User: The target is a cystatin domain-containing protein from the spider mite Tetranychus urticae.

Target sequence: MQFFMLTVCLFGTVFAKSPSTEWTPLPVDDPTVIKLAKQAVADVNSQEKFTYNKLIVITEAKSVVDDGVTYMLKMIIQKTYCPLSKPYHDDCEINQGLPGSTCIVDAHKPVGSEEIKIGRLQCDEIPQPPS

Starting minibinder sequence: NEIKKELDKLEKVLKETRDAKKIAKAAKRLVIALAKEPMDKDLIKKARKVLARMRNVRRELGPSAPGAGLVYIYQAVIEEMIEKAIEELEEAKQ

Where does the binder sit?

Advisor: It lies across target strands bearing Ile56, Val57, Thr59 and Ile76, and reaches loops around Val28, Gln96 and Ile126 to Pro130. All structures and outcomes here are model predictions, untested by experiment.

User: In the binder, Pro66 is in a loop grazing target Gln96, and Ile73 in helix 4 packs against target Ile126. What does Pro66Asp+Ile73Thr do?

Advisor: Predicted binding is much weaker. Asp66 hydrogen-bonds to Gln96 but sits near the target's like-charged Glu93, while Thr73 makes only faint contacts. Packing on target Ile56 and Val57 also suffers. Charge repulsion or lost hydrophobic contact could be responsible.

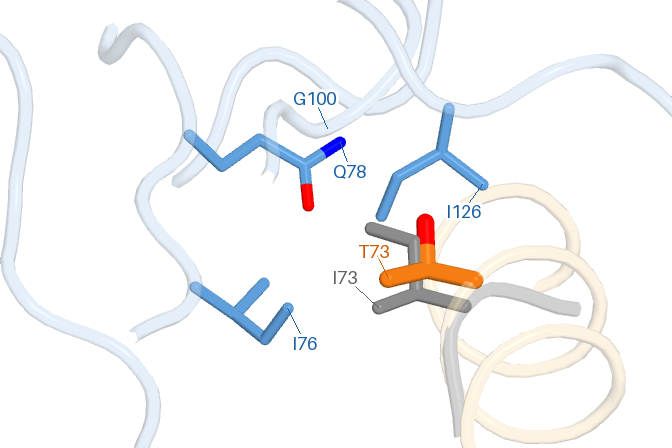
Ile73Thr near target Ile76, Gln78, Gly100 and Ile126, with the old side chain gray, the new one orange and target residues blue. Throughout, dashed lines are the polar contacts of just the one model drawn; the text goes by what most predictions agree on, which may be fewer bonds.

User: Binder Lys28, in helix 2, hydrogen-bonds to the backbone of target Ile56. What about Lys28Pro?

Advisor: It ranks far lower than the start, with no reliable placement on the target. Proline cannot donate that bond and probably distorts the helix.

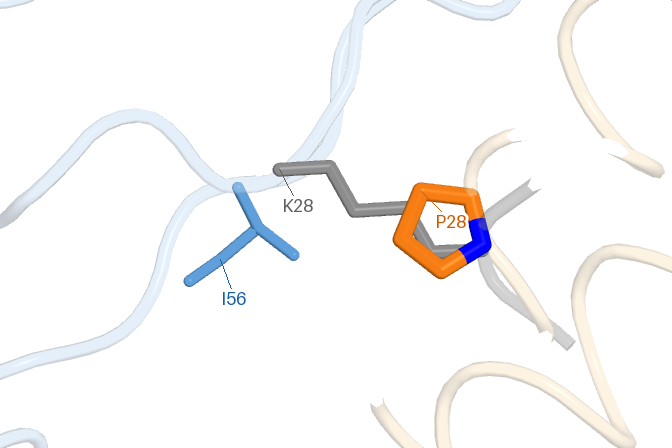
Lys28Pro laid onto the earlier pose, beside target Ile56.

User: And Gly67Tyr+Tyr72His? The backbone of loop residue Gly67 bonds to target Gln96. Tyr72, in helix 4, bonds to the target's Pro127 backbone and packs along Pro127 to Pro129.

Advisor: That is a large predicted loss, and the binding mode is uncertain. Tyrosine may crowd the loop, or histidine may cover the prolines poorly.

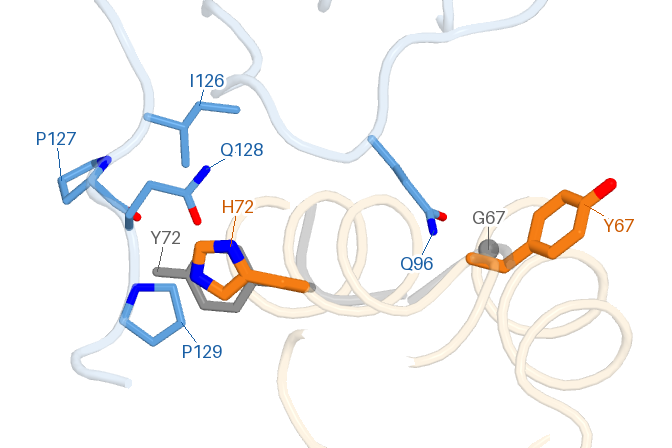
Gly67Tyr+Tyr72His with target Gln96 and Ile126 to Pro129.

User: Binder Ala35, in helix 2, rests on target Val28 and Thr59, and Leu70, in helix 4, on target Ile56 and Ile94. How does Ala35Gly+Leu70Glu fare?

Advisor: It falls far below the start, without a dependable pose. Glycine removes a packing methyl and glutamate puts charge against a hydrophobic patch, so either could be costly.

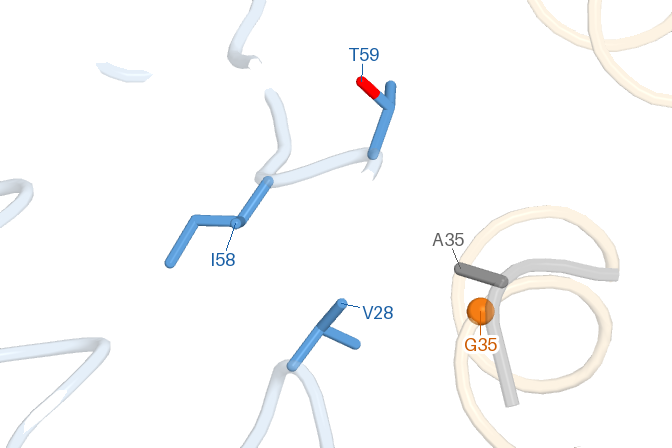
Ala35Gly near target Val28, Ile58 and Thr59.

User: Binder Val31, in helix 2, packs against target Val57. What if it changes along with the loop proline, in Val31Trp+Pro66Arg?

Advisor: Predicted binding weakens sharply, and no convincing complex emerges. Tryptophan may be too bulky here, though losing the proline could also matter.

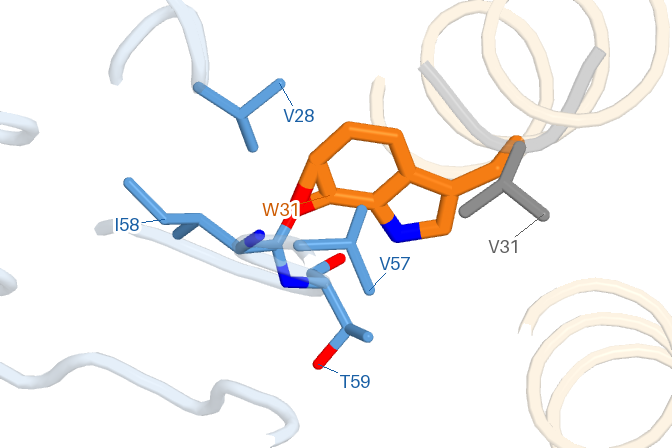
Val31Trp with target Val28 and Val57 to Thr59.

User: What about Gly67Ala+Tyr72Gln, at the positions contacting target Gln96 and Pro127 to Pro129?

Advisor: The predicted loss is large, and the pose is again unresolved. Glutamine has no ring to lay against the prolines, but even alanine might disturb the loop.

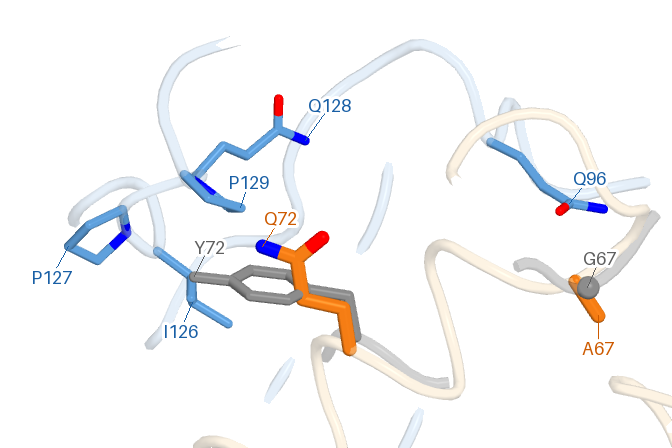
Gly67Ala+Tyr72Gln with target Gln96 and Ile126 to Pro129.

User: How does Lys28Tyr do in place of the lysine bonded to target Ile56?

Advisor: It ranks far lower. Tyr28 packs on target Val57, but the Ile56 bond is gone, as is binder Ala68's bond to target Gln96. Packing seems a poor substitute for lysine's hydrogen bond.

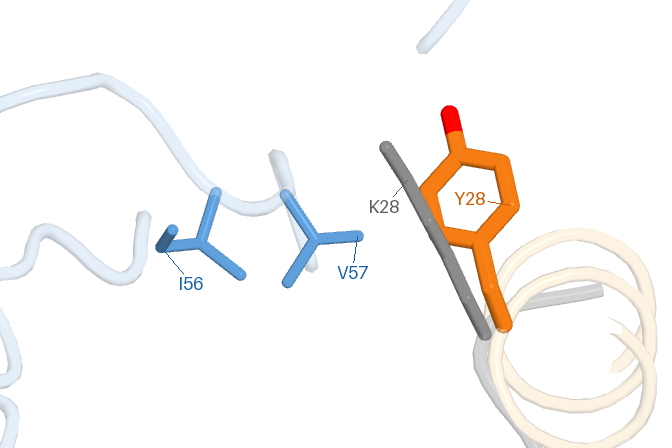
Lys28Tyr beside target Ile56 and Val57.

User: And Pro66Leu alone, where proline only brushes target Gln96?

Advisor: Predicted binding is weaker. Leucine makes similarly little contact, and binder Ala65 loses its backbone bond to Gln96. Proline's rigidity probably helps shape the loop.

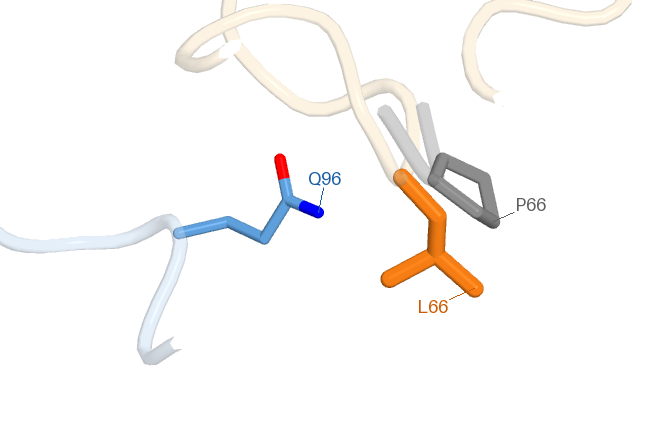
Pro66Leu beside target Gln96.

User: Binder Arg58, in helix 3, just reaches target Pro129. What does Arg58Tyr do?

Advisor: It brings a predicted gain and becomes the best design so far. Tyr58 also only grazes Pro129, while binder Glu80 gains a salt bridge to target Lys74. A ring may suit proline, but these contacts do not clearly explain the gain.

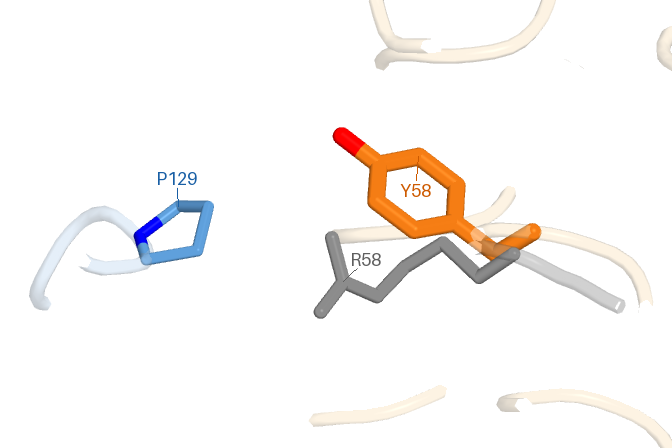
Arg58Tyr beside target Pro129.

User: With Tyr58 kept, what about Val77Ile? That helix 4 valine packs against target Ile76.

Advisor: The design ranks lower, even though isoleucine packs on both target Thr59 and Ile76. Space may be tight between the helix and the strands.

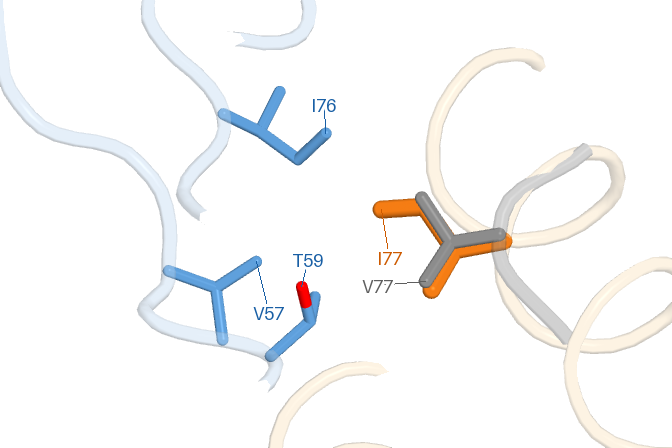
Val77Ile with target Val57, Thr59 and Ile76.

User: And Gly67Asp, at the glycine whose backbone bonds to target Gln96?

Advisor: It is a predicted loss, although the bond survives. With tyrosine and alanine also appearing in lower-ranked designs, this suggests the loop prefers having no side chain here.

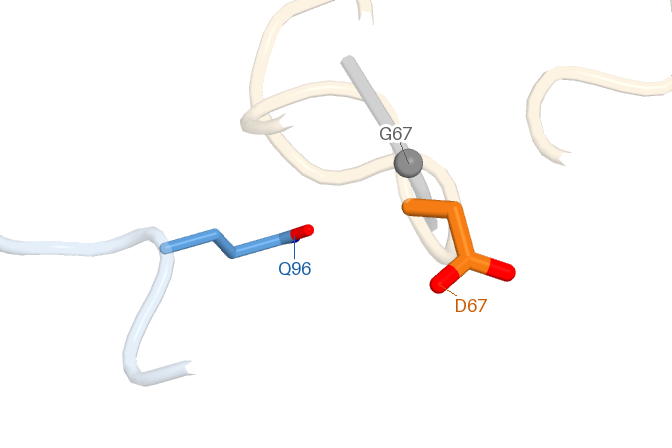
Gly67Asp beside target Gln96.

User: In helix 2, Val31 meets target Val57, while Lys36 packs on target Val28 and Asp29 and forms a salt bridge with the latter. What does Val31Met+Lys36Arg do?

Advisor: Predicted binding is far weaker. Both new side chains make only marginal contact, the salt bridge disappears, and binder Lys28 loses its bond to target Ile56. The larger residues may displace the helix.

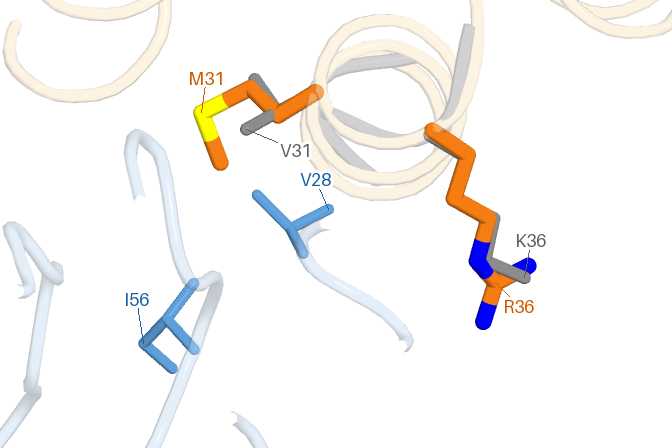
Val31Met+Lys36Arg near target Val28 and Ile56, with the old binder laid onto the new pose.

User: How about Val31Leu+Val77Phe, replacing the valines on target Val57 and Ile76?

Advisor: It ranks far below the best design so far, with no trustworthy pose. Both mutations add bulk against the strands, which is consistent with limited room at either position.

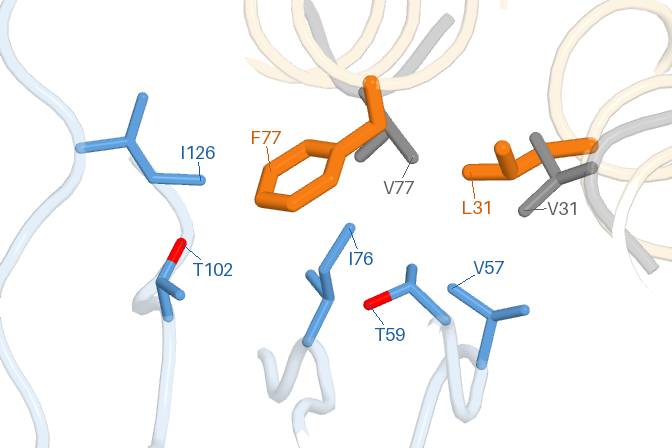
Val31Leu+Val77Phe with target Val57, Thr59, Ile76, Thr102 and Ile126.

User: Binder Tyr72 bonds to target Pro127 and packs on Gln128 and Pro129. Met81, also in helix 4, skims target Thr59. What about Tyr72Trp+Met81Leu?

Advisor: Predicted binding is stronger, so both mutations carry forward. Trp72 keeps the bond and extends its packing to target Pro130, while Leu81 still only skims Thr59. The broader ring is a plausible cause, though neither mutation is assessed alone.

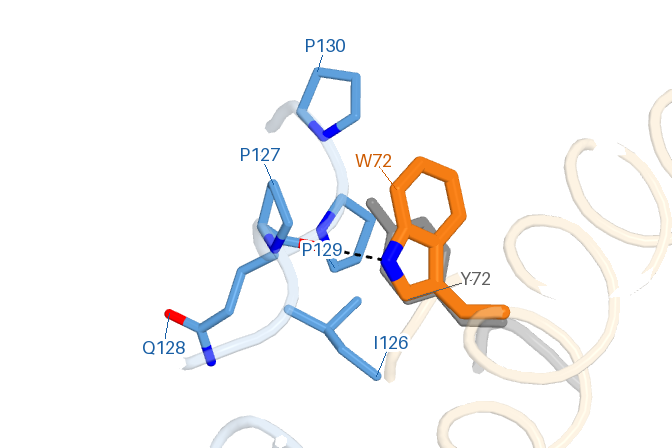
Tyr72Trp along target Ile126 to Pro130.

User: And Lys28Arg+Ile73Val, where lysine bonds to target Ile56 and isoleucine packs on target Ile126?

Advisor: The result is a large predicted loss. Arg28 keeps the bond, but Val73 has only glancing contacts. Binder Ala65 and Gly69 lose their bonds to target Gln96, and binder Tyr74 leaves target Val57. Valine, like threonine, may be too short, though arginine could share the blame.

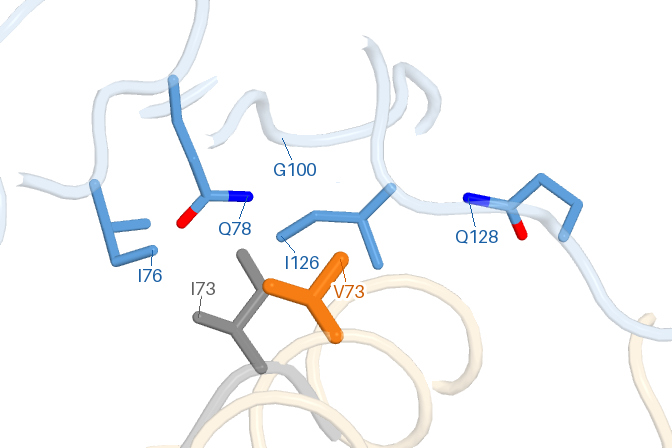
Ile73Val among target Ile76, Gln78, Gly100, Ile126 and Gln128.

User: In helix 4, Ala76 has no consistent target contact, and Val77 now packs on target Thr59 and Ile76. What does Ala76Tyr+Val77Ala do?

Advisor: It ranks higher and becomes the best design so far. Tyr76 packs on target Ile126 and Pro127, while Ala77 makes little contact. Binder Ile73 gains packing on target Ile76, and binder Lys84 on target Glu60. Tyrosine adds contact surface and alanine may let the helix settle, but their contributions cannot be separated.

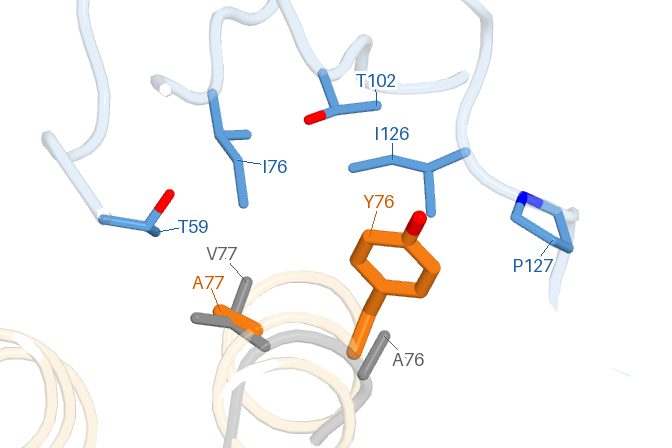
Ala76Tyr+Val77Ala with target Thr59, Ile76, Thr102, Ile126 and Pro127.

User: Binder Tyr58 now packs on target Pro129, and Trp72 bonds to Pro127 while covering Gln128 to Pro130. What about Tyr58Met+Trp72Leu?

Advisor: Predicted binding weakens. Neither replacement stays in contact with the target, which suggests this proline-rich stretch favors aromatic rings over aliphatic side chains.

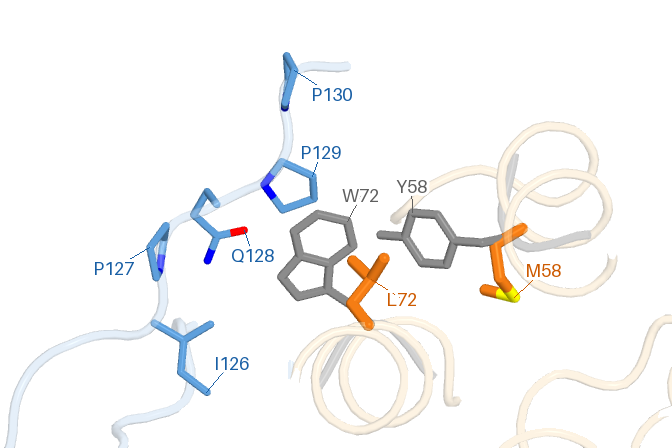
Tyr58Met+Trp72Leu along target Ile126 to Pro130.

User: Which design is best overall?

Advisor: It is Arg58Tyr+Tyr72Trp+Ala76Tyr+Val77Ala+Met81Leu, which ranks far higher than the start and has a confidently predicted interface.

Final sequence: NEIKKELDKLEKVLKETRDAKKIAKAAKRLVIALAKEPMDKDLIKKARKVLARMRNVYRELGPSAPGAGLVWIYQYAIEELIEKAIEELEEAKQ

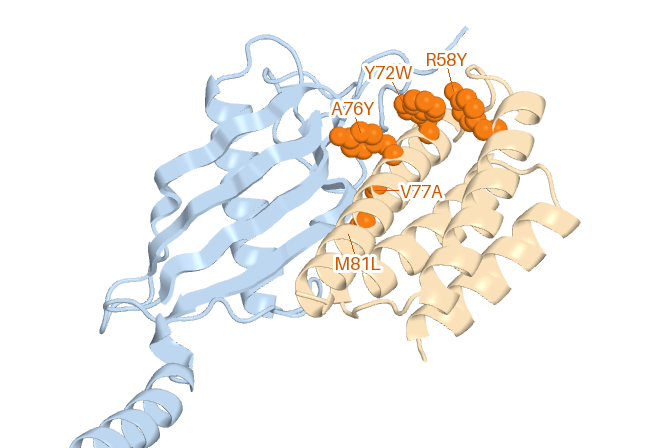
The final complex, with the target pale blue, the binder pale orange and side chains that differ from the start as orange spheres.

User: What does this target want from a binder?

Advisor: The predictions favor aromatic rings along the target's Ile126 to Pro130 stretch, supplied by binder Tyr58, Trp72 and Tyr76. Against the strands, they favor small side chains at binder positions 31, 35 and 77, alongside the larger hydrophobic Leu70, Ile73 and Tyr74. Binder Lys28 provides a hydrogen bond to the target's Ile56 backbone, and Lys36 a salt bridge to target Asp29. Binder Pro66 and Gly67 appear to shape the backbone that bonds to target Gln96.

The predictions argue against replacing Lys28, Pro66 or Gly67, or adding bulk at 77. With less certainty, because those mutations come in pairs, they also disfavor enlarging Val31, shortening Ile73, putting charge at 70 and giving up the large ring at 72.